Biochemist: This site on an ADP-ribosyltransferase mixes hydrophobic side chains with charged and polar groups. A binder has to cover the former without leaving the latter stripped of water and short of partners.

The target sequence is: MTTWWHGGRFPADGLLIPQPMMRSGRPGDGWVYITSERDLAATYAATLRGAWLMQVEPVGDIEPDPESRLDTSFRCRSARVLRRYTLSRAELEQRRAVMASLGITP

The starting minibinder, of 70 residues, is: MKVKSKEDRKQLLKLLKIASEIAGGPIVIKVKKEDITKGAPFNLLGKEFTLEEIIEVLKENGIPYKVKEV

A model of the two together, with the target as the first chain:
């Protein structure tokens, strides 16, 4: 059994659906992005304003993310939020510091 | 420089891929001038890597990057 994660804004009704605008500023592509790599989702949660670490269950089929260099990155048409987590201050600071060293700031 | 385990290199690669994906462009490695001359390691999630080790992994995997002196 694979555990799926998402780092992003918490949906009010607990259902992640494709957004009309991606966080990169590009138009939405009709997909919800999920990962089996908790570290990726937790890093999104630590570095994006207003983001949460969420455990999710994809609704329907999943397929690999064709643009990711990570073999743990997938996409689906919707996903149900099973749980959301608040990262500790220590984890937030550690993940933010690492990303800042690599040129990524919140 | 110490020989890194295969597991340590794998973790570094994972971290760099995560950073590349979040950046959406080249990773910008910020290095103080004095740290370059002393060879000071980077502390990434509690593990230490040299700039040389980081660049080697980036090059081997085609991950775009820049080095910026601060």
């Amino acid at each position: 059994m694979t555990t799926w994660w998402h780092g992003g804004r918490f949906p009010a009704d607990g259902l992640l659906i494709p957004q009309p605008m991606m966080r990169s500023g590009r138009p939405g592509d009709g997909w919800v992005y999920i990962t089996s790599e908790r570290d990726l989702a937790a890093t999104y949660a630590a570095t994006l304003r207003g983001a949460w670490l969420m455990q999710v269950e994809p609704v329907g089929d999943i397929e690999p993310d064709p643009e990711s260099r990570l073999d743990t990155s997938f996409r689906c048409r919707s996903a149900r939020v099973l749980r959301r987590y608040t990262l500790s201050r220590a984890e937030l600071e550690q993940r933010r510091a690492v990303m800042a060293s690599l040129g990524i700031t919140p | 420089m110490k020989v890194k385990s295969k597991e340590d290199r794998k973790q570094l690669l994972k971290l760099l891929k995560i950073a590349s994906e979040i950046a959406g462009g080249p990773i910008v490695i910020k290095v103080k001038k004095e740290d370059i001359t002393k060879g000071a390691p980077f502390n990434l999630l509690g593990k230490e890597f040299t700039l040389e080790e980081i660049i080697e992994v980036l090059k081997e995997n085609g991950i775009p990057y820049k080095v910026k002196e601060v």

How do they meet?

Structural biologist: Every structure and outcome here is a computed prediction, not an assay result. The binder's first helix lies across target residues including Leu40, Thr43, Met99 and Leu102, while its first strand hydrogen-bonds to the target's backbone at Leu102 and Gly103.

Biochemist: What does the binder edit Leu44→Arg/Leu45→Arg do?

Structural biologist: By the model, it makes the design far less likely to bind. Binder Leu45, in a loop, rests against target Gln94 and Val98, and Leu44, in the second strand, grazes that valine. With the arginines no reliable complex emerges, and neither can be blamed alone. The start remains the parent sequence, on which edits are made.

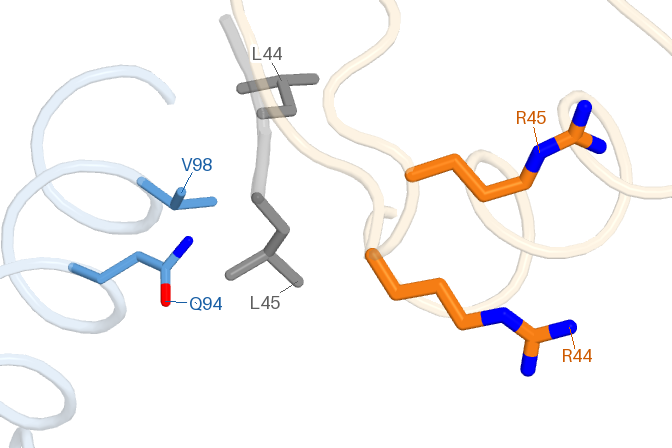
Leu44→Arg/Leu45→Arg laid onto the earlier pose near target Gln94 and Val98, with old side chains gray, new ones orange and target residues blue. Here and below, any dashes link polar atoms that lie close in one sampled model; some don't hold up in repeat predictions, and the text doesn't count them.

Biochemist: And Leu45→Asp?

Structural biologist: That design is more likely to bind, by the model, and becomes the parent sequence. Aspartate trades the leucine's packing for a hydrogen bond to target Gln94, while binder Leu44 settles against target Leu102. A polar partner plausibly suits the glutamine's amide better.

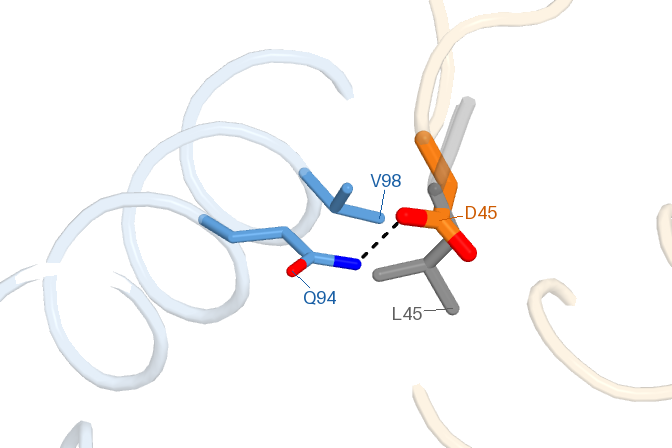
Leu45→Asp beside target Gln94 and Val98.

Biochemist: What about Asn61→Trp, in the third helix?

Structural biologist: The predicted chance of binding is about the same, so the edit is dropped. Either residue only brushes target Arg69, and the large ring apparently finds little to cover.

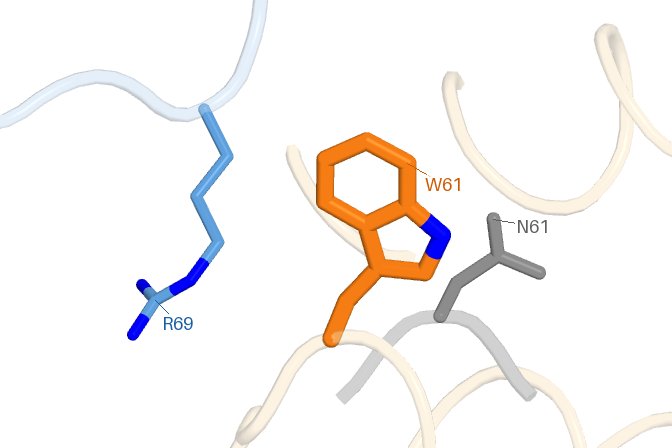
Asn61→Trp near target Arg69.

Biochemist: How does Leu44→Phe/Pro64→Lys fare?

Structural biologist: The model finds it much less likely to bind. In the parent sequence, Leu44 meets target Leu102 and the loop residue Pro64 skims target Arg69. The edited binder cannot be placed with confidence. The ring may fit poorly, or losing proline may loosen the loop, but the effects are not separated.

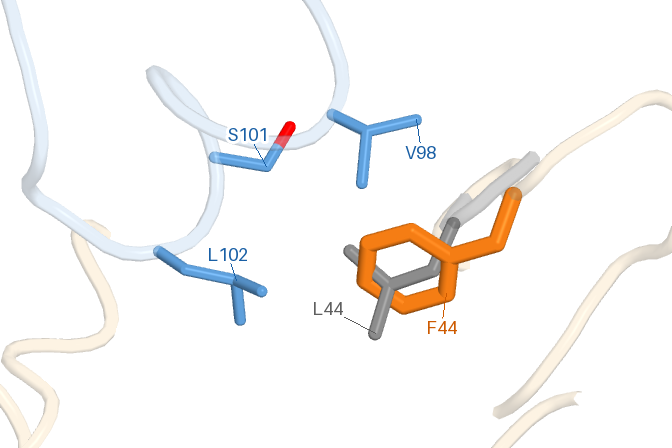
Leu44→Phe with target Val98, Ser101 and Leu102.

Biochemist: What happens with Leu16→Trp, in the first helix?

Structural biologist: Binding becomes far less likely, by the model. The binder's leucine sits against target Leu102, whereas tryptophan yields no dependable arrangement. Both are hydrophobic, so I infer that size and shape matter here.

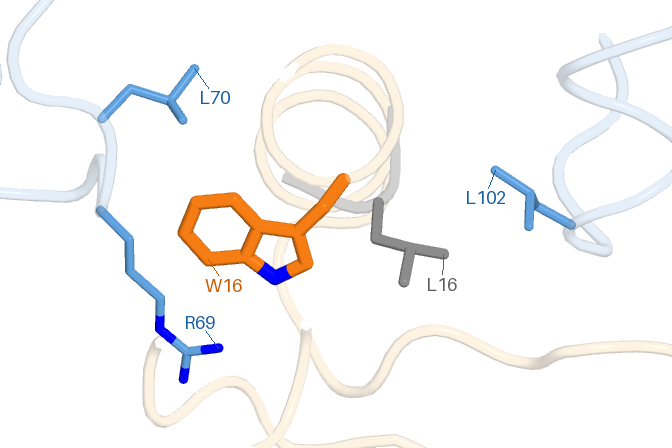
Leu16→Trp with target Arg69, Leu70 and Leu102.

Biochemist: And Ile18→Leu/Lys30→Thr?

Structural biologist: This design is predicted to be much less likely to bind. Binder Ile18, in the first helix, nestles against target Asp39, Leu40 and Thr43, while Lys30, in the binder's first strand, has no lasting contact. The new complex is too uncertain to read. Isoleucine's branching may matter, although the threonine could also be responsible.

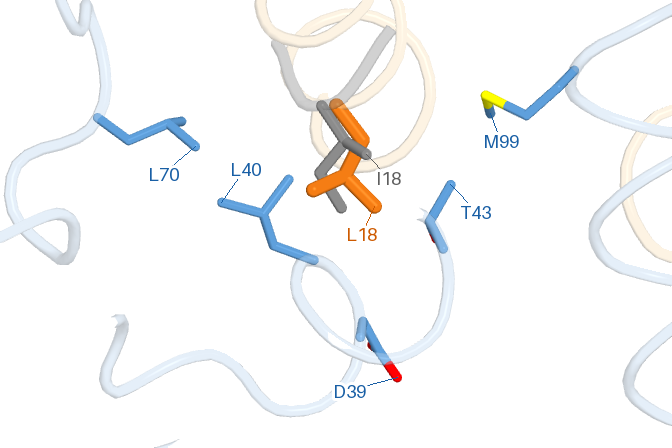
Ile18→Leu among target Asp39, Leu40, Thr43, Leu70 and Met99.

Biochemist: What comes of Pro26→Lys/Leu58→Ala?

Structural biologist: The model rates it more likely to bind, and both edits join the parent sequence. Neither position 26, in a loop, nor 58, in the third helix, steadily touches the target before or after. Elsewhere, backbone hydrogen bonds are gained from binder Val28 to target Leu102 and from binder Lys30 to target Ser101. Binder Lys14 loses packing against target Asp39, as do binder Ile27 and Leu44 against target Leu102. The strand may be settling differently, but neither edit can take the credit alone.

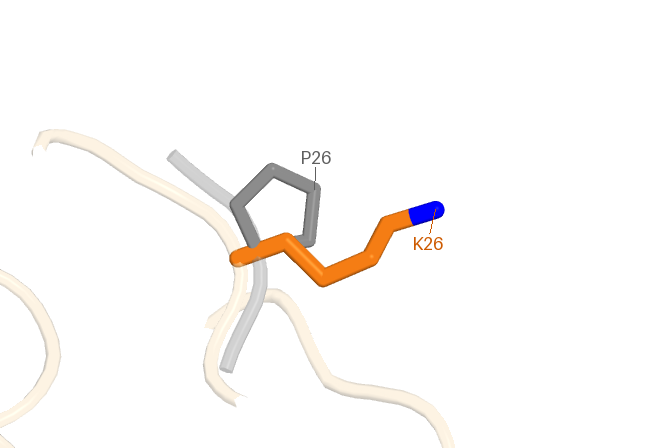
Pro26→Lys, with no target residue close enough to draw.

Biochemist: What does Ile22→Ala do?

Structural biologist: It leaves the design far less likely to bind, by the model. From the binder's first helix, Ile22 reaches target Leu40, Thr43, Tyr44 and Ile104. With alanine there is no trustworthy placement, probably because a methyl group cannot fill that largely hydrophobic space.

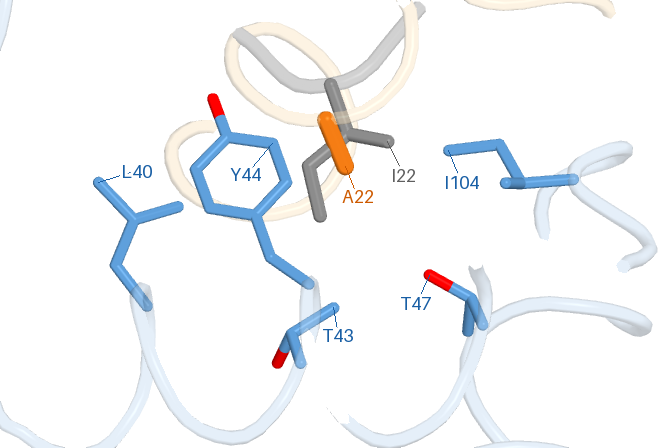
Ile22→Ala among target Leu40, Thr43, Tyr44, Thr47 and Ile104.

Biochemist: How about Ile22→Ser/Ile29→His?

Structural biologist: Binding is again predicted to be much less likely. Binder Ser22 gives up the isoleucine's packing and makes a backbone hydrogen bond to target Arg23. In the first strand, His29 turns glancing contacts into a hydrogen bond with the target's Ser101 backbone and packing against its Leu102. Despite other gains, binder Ala19 and Val28 lose their hold on that leucine. The new polar contacts seem unable to replace hydrophobic burial.

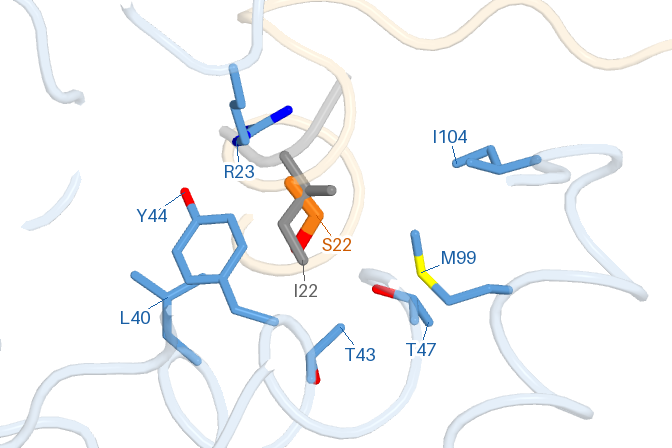
Ile22→Ser with target Arg23, Leu40, Thr43, Tyr44, Thr47, Met99 and Ile104.

Biochemist: And Asp8→Glu/Val28→Ser?

Structural biologist: By the model, this design is more likely to bind, and it becomes the parent sequence. Position 8, in the first helix, makes no steady contact either way. Ser28 keeps valine's backbone hydrogen bonds to target Leu102 and Gly103, and binder Lys30 now lies against target Ser101 and Gly103. The strand may fit more closely, though which edit helps is unresolved.

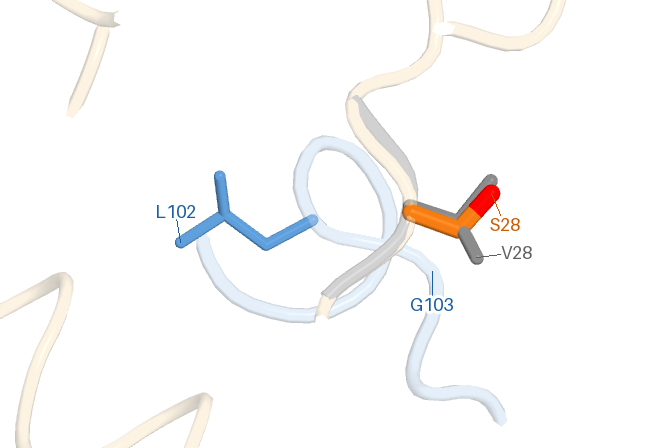
Val28→Ser beside target Leu102 and Gly103.

Biochemist: What about Glu21→Lys/Ile22→Tyr?

Structural biologist: The modelled likelihood of binding falls sharply. Binder Glu21, in the first helix, hydrogen-bonds to target Ser68 and Ser73 but sits near the like-charged target Asp65. Lysine might seem a natural partner for that aspartate, yet no convincing complex forms. Losing the serine bonds or crowding position 22 with tyrosine could each explain it.

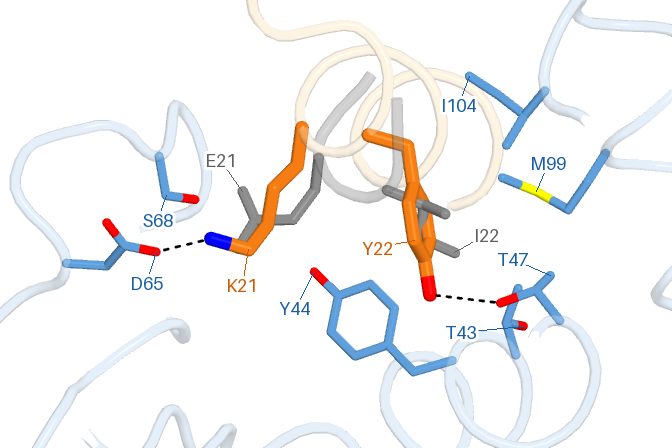
Glu21→Lys/Ile22→Tyr with target Thr43, Tyr44, Thr47, Asp65, Ser68, Met99 and Ile104.

Biochemist: How does Ser20→Phe/Ile22→Thr turn out?

Structural biologist: It is far less likely to bind, according to the model. On the first helix, Phe20 leans on target Arg69, which serine only grazes. Thr22 keeps contact with target Thr43, Tyr44 and Ile104 but loses Leu40, and binder Glu21 and Lys30 also lose some packing. Threonine branches like isoleucine but may be too short and polar, though its effect is not isolated.

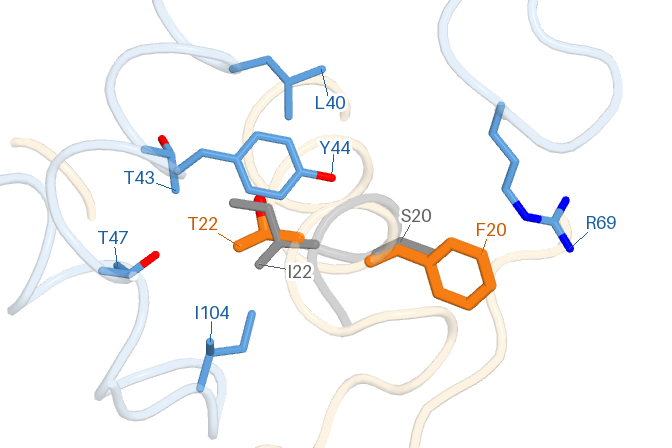
Ser20→Phe/Ile22→Thr with target Leu40, Thr43, Tyr44, Thr47, Arg69 and Ile104.

Biochemist: And Pro41→Ile?

Structural biologist: The model finds it about as likely to bind as the parent sequence, which stays. Neither residue at this loop position has a persistent contact with the target.

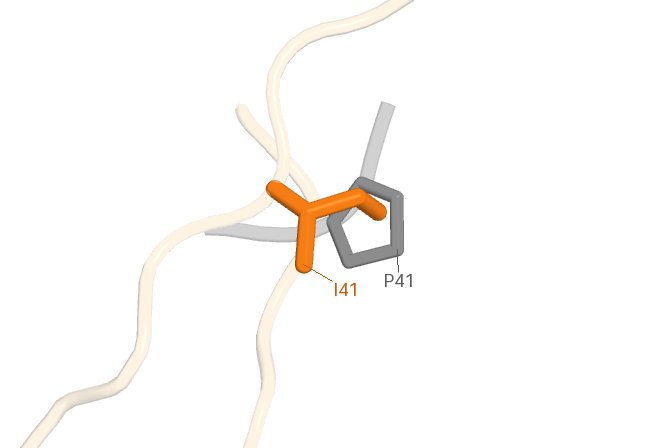
Pro41→Ile, with no target residue near enough to show.

Biochemist: What follows from Glu21→Gln/Ile27→Arg?

Structural biologist: A design much less likely to bind, by the model. Gln21 keeps the hydrogen bonds to target Ser68 and Ser73 and removes the like-charge pairing, but slips off target Leu70. Arg27, in the first strand, loses isoleucine's faint contact with target Leu102. Binder Ile22, Ala23 and Ser28 also lose contacts, with target Leu40, Ile104 and Leu102 respectively. Any electrostatic relief appears outweighed by a poorer fit, which either edit could cause.

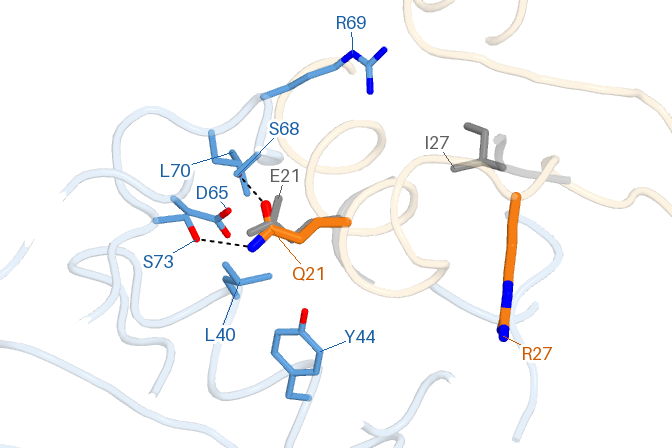
Glu21→Gln/Ile27→Arg with target Leu40, Tyr44, Asp65, Ser68, Arg69, Leu70 and Ser73.

Biochemist: What about Ile36→Lys, in the second helix?

Structural biologist: The predicted likelihood of binding hardly moves, and the edit is not kept. Neither side chain steadily engages the target, which may be why the charge is tolerated.

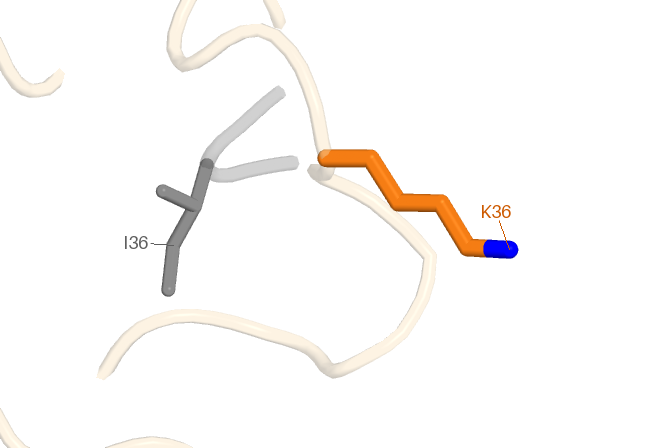
Ile36→Lys, with the old binder laid onto the new pose and no target residue close enough to draw.

Biochemist: And Ile18→Asn/Ser28→Ile?

Structural biologist: The model makes binding far less likely. It gives no reliable structure to compare with the packing of binder Ile18 and the backbone bonds of Ser28. A polar amide may sit badly against target Leu40, or isoleucine may disturb the binder's strand.

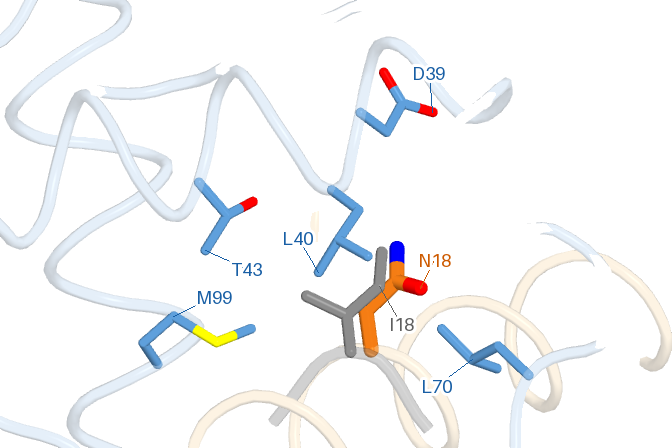
Ile18→Asn among target Asp39, Leu40, Thr43, Leu70 and Met99.

Biochemist: How does Lys14→Arg/Leu16→Ser do?

Structural biologist: It comes out much less likely to bind in the prediction. On the first helix, Arg14 preserves lysine's salt bridges to target Glu37 and Asp39, though not its packing against the latter. Ser16 scarcely reaches target Leu102, and binder Ala19 and Ala23 lose contact with target Met99 and Ile104 respectively. Together with the tryptophan design, this suggests position 16 favors a medium-sized hydrophobic residue, although arginine may contribute.

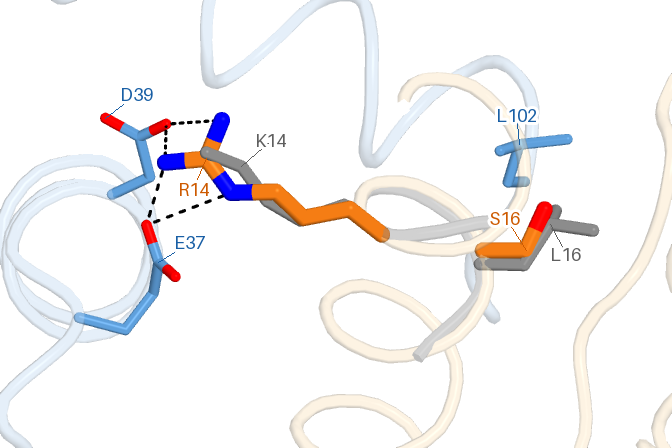
Lys14→Arg/Leu16→Ser with target Glu37, Asp39 and Leu102.

Biochemist: What does Ala23→Thr/Ser28→Phe do?

Structural biologist: By the model, it makes binding far less likely. Binder Ala23, in the first helix, fits against target Ile104, whereas threonine only skims that region. Phe28 now contacts this isoleucine and keeps the backbone bond to target Leu102, but loses the one to Gly103. Binder Ile22 and Ile27 gain packing while Lys30 loses some. Extra bulk at either edited position may disturb the strand pairing.

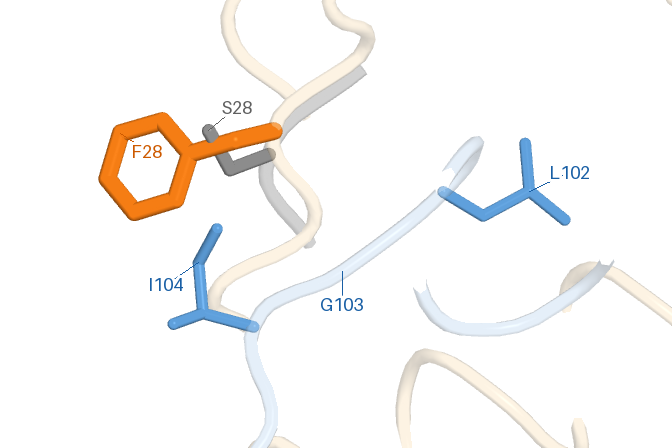
Ser28→Phe beside target Leu102, Gly103 and Ile104.

Biochemist: Which design is best overall?

Structural biologist: The one carrying Asp8→Glu/Pro26→Lys/Val28→Ser/Leu45→Asp/Leu58→Ala. The model finds it far more likely to bind than the start and is confident of its interface.

Its sequence is: MKVKSKEERKQLLKLLKIASEIAGGKISIKVKKEDITKGAPFNLDGKEFTLEEIIEVAKENGIPYKVKEV

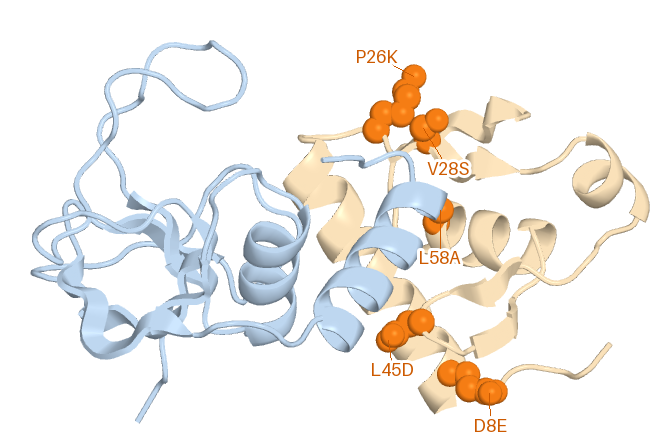
The whole final complex, with the target pale blue, the binder pale orange and side chains that differ from the start as orange spheres.

Biochemist: So what does this target want from a binder?

Structural biologist: The predictions favor a helix with a closely fitted aliphatic face: Leu16 against target Leu102, Ile18 and Ile22 against target Leu40 and Thr43, and small alanines at 19 and 23. Single edits support this only at 16 and 22. Around that face, binder Lys14 pairs with target Glu37 and Asp39, and binder Glu21 bonds to target Ser68 and Ser73.

They also favor backbone pairing from binder positions 28 and 30 to target Ser101 through Gly103, with a small serine fitting at 28, and aspartate at binder position 45 facing target Gln94. They argue against shrinking Ile22 or enlarging Leu16 and, less certainly because those edits come in pairs, against polar residues on the aliphatic face, bulk at 23 and 28, and arginines at 44 and 45.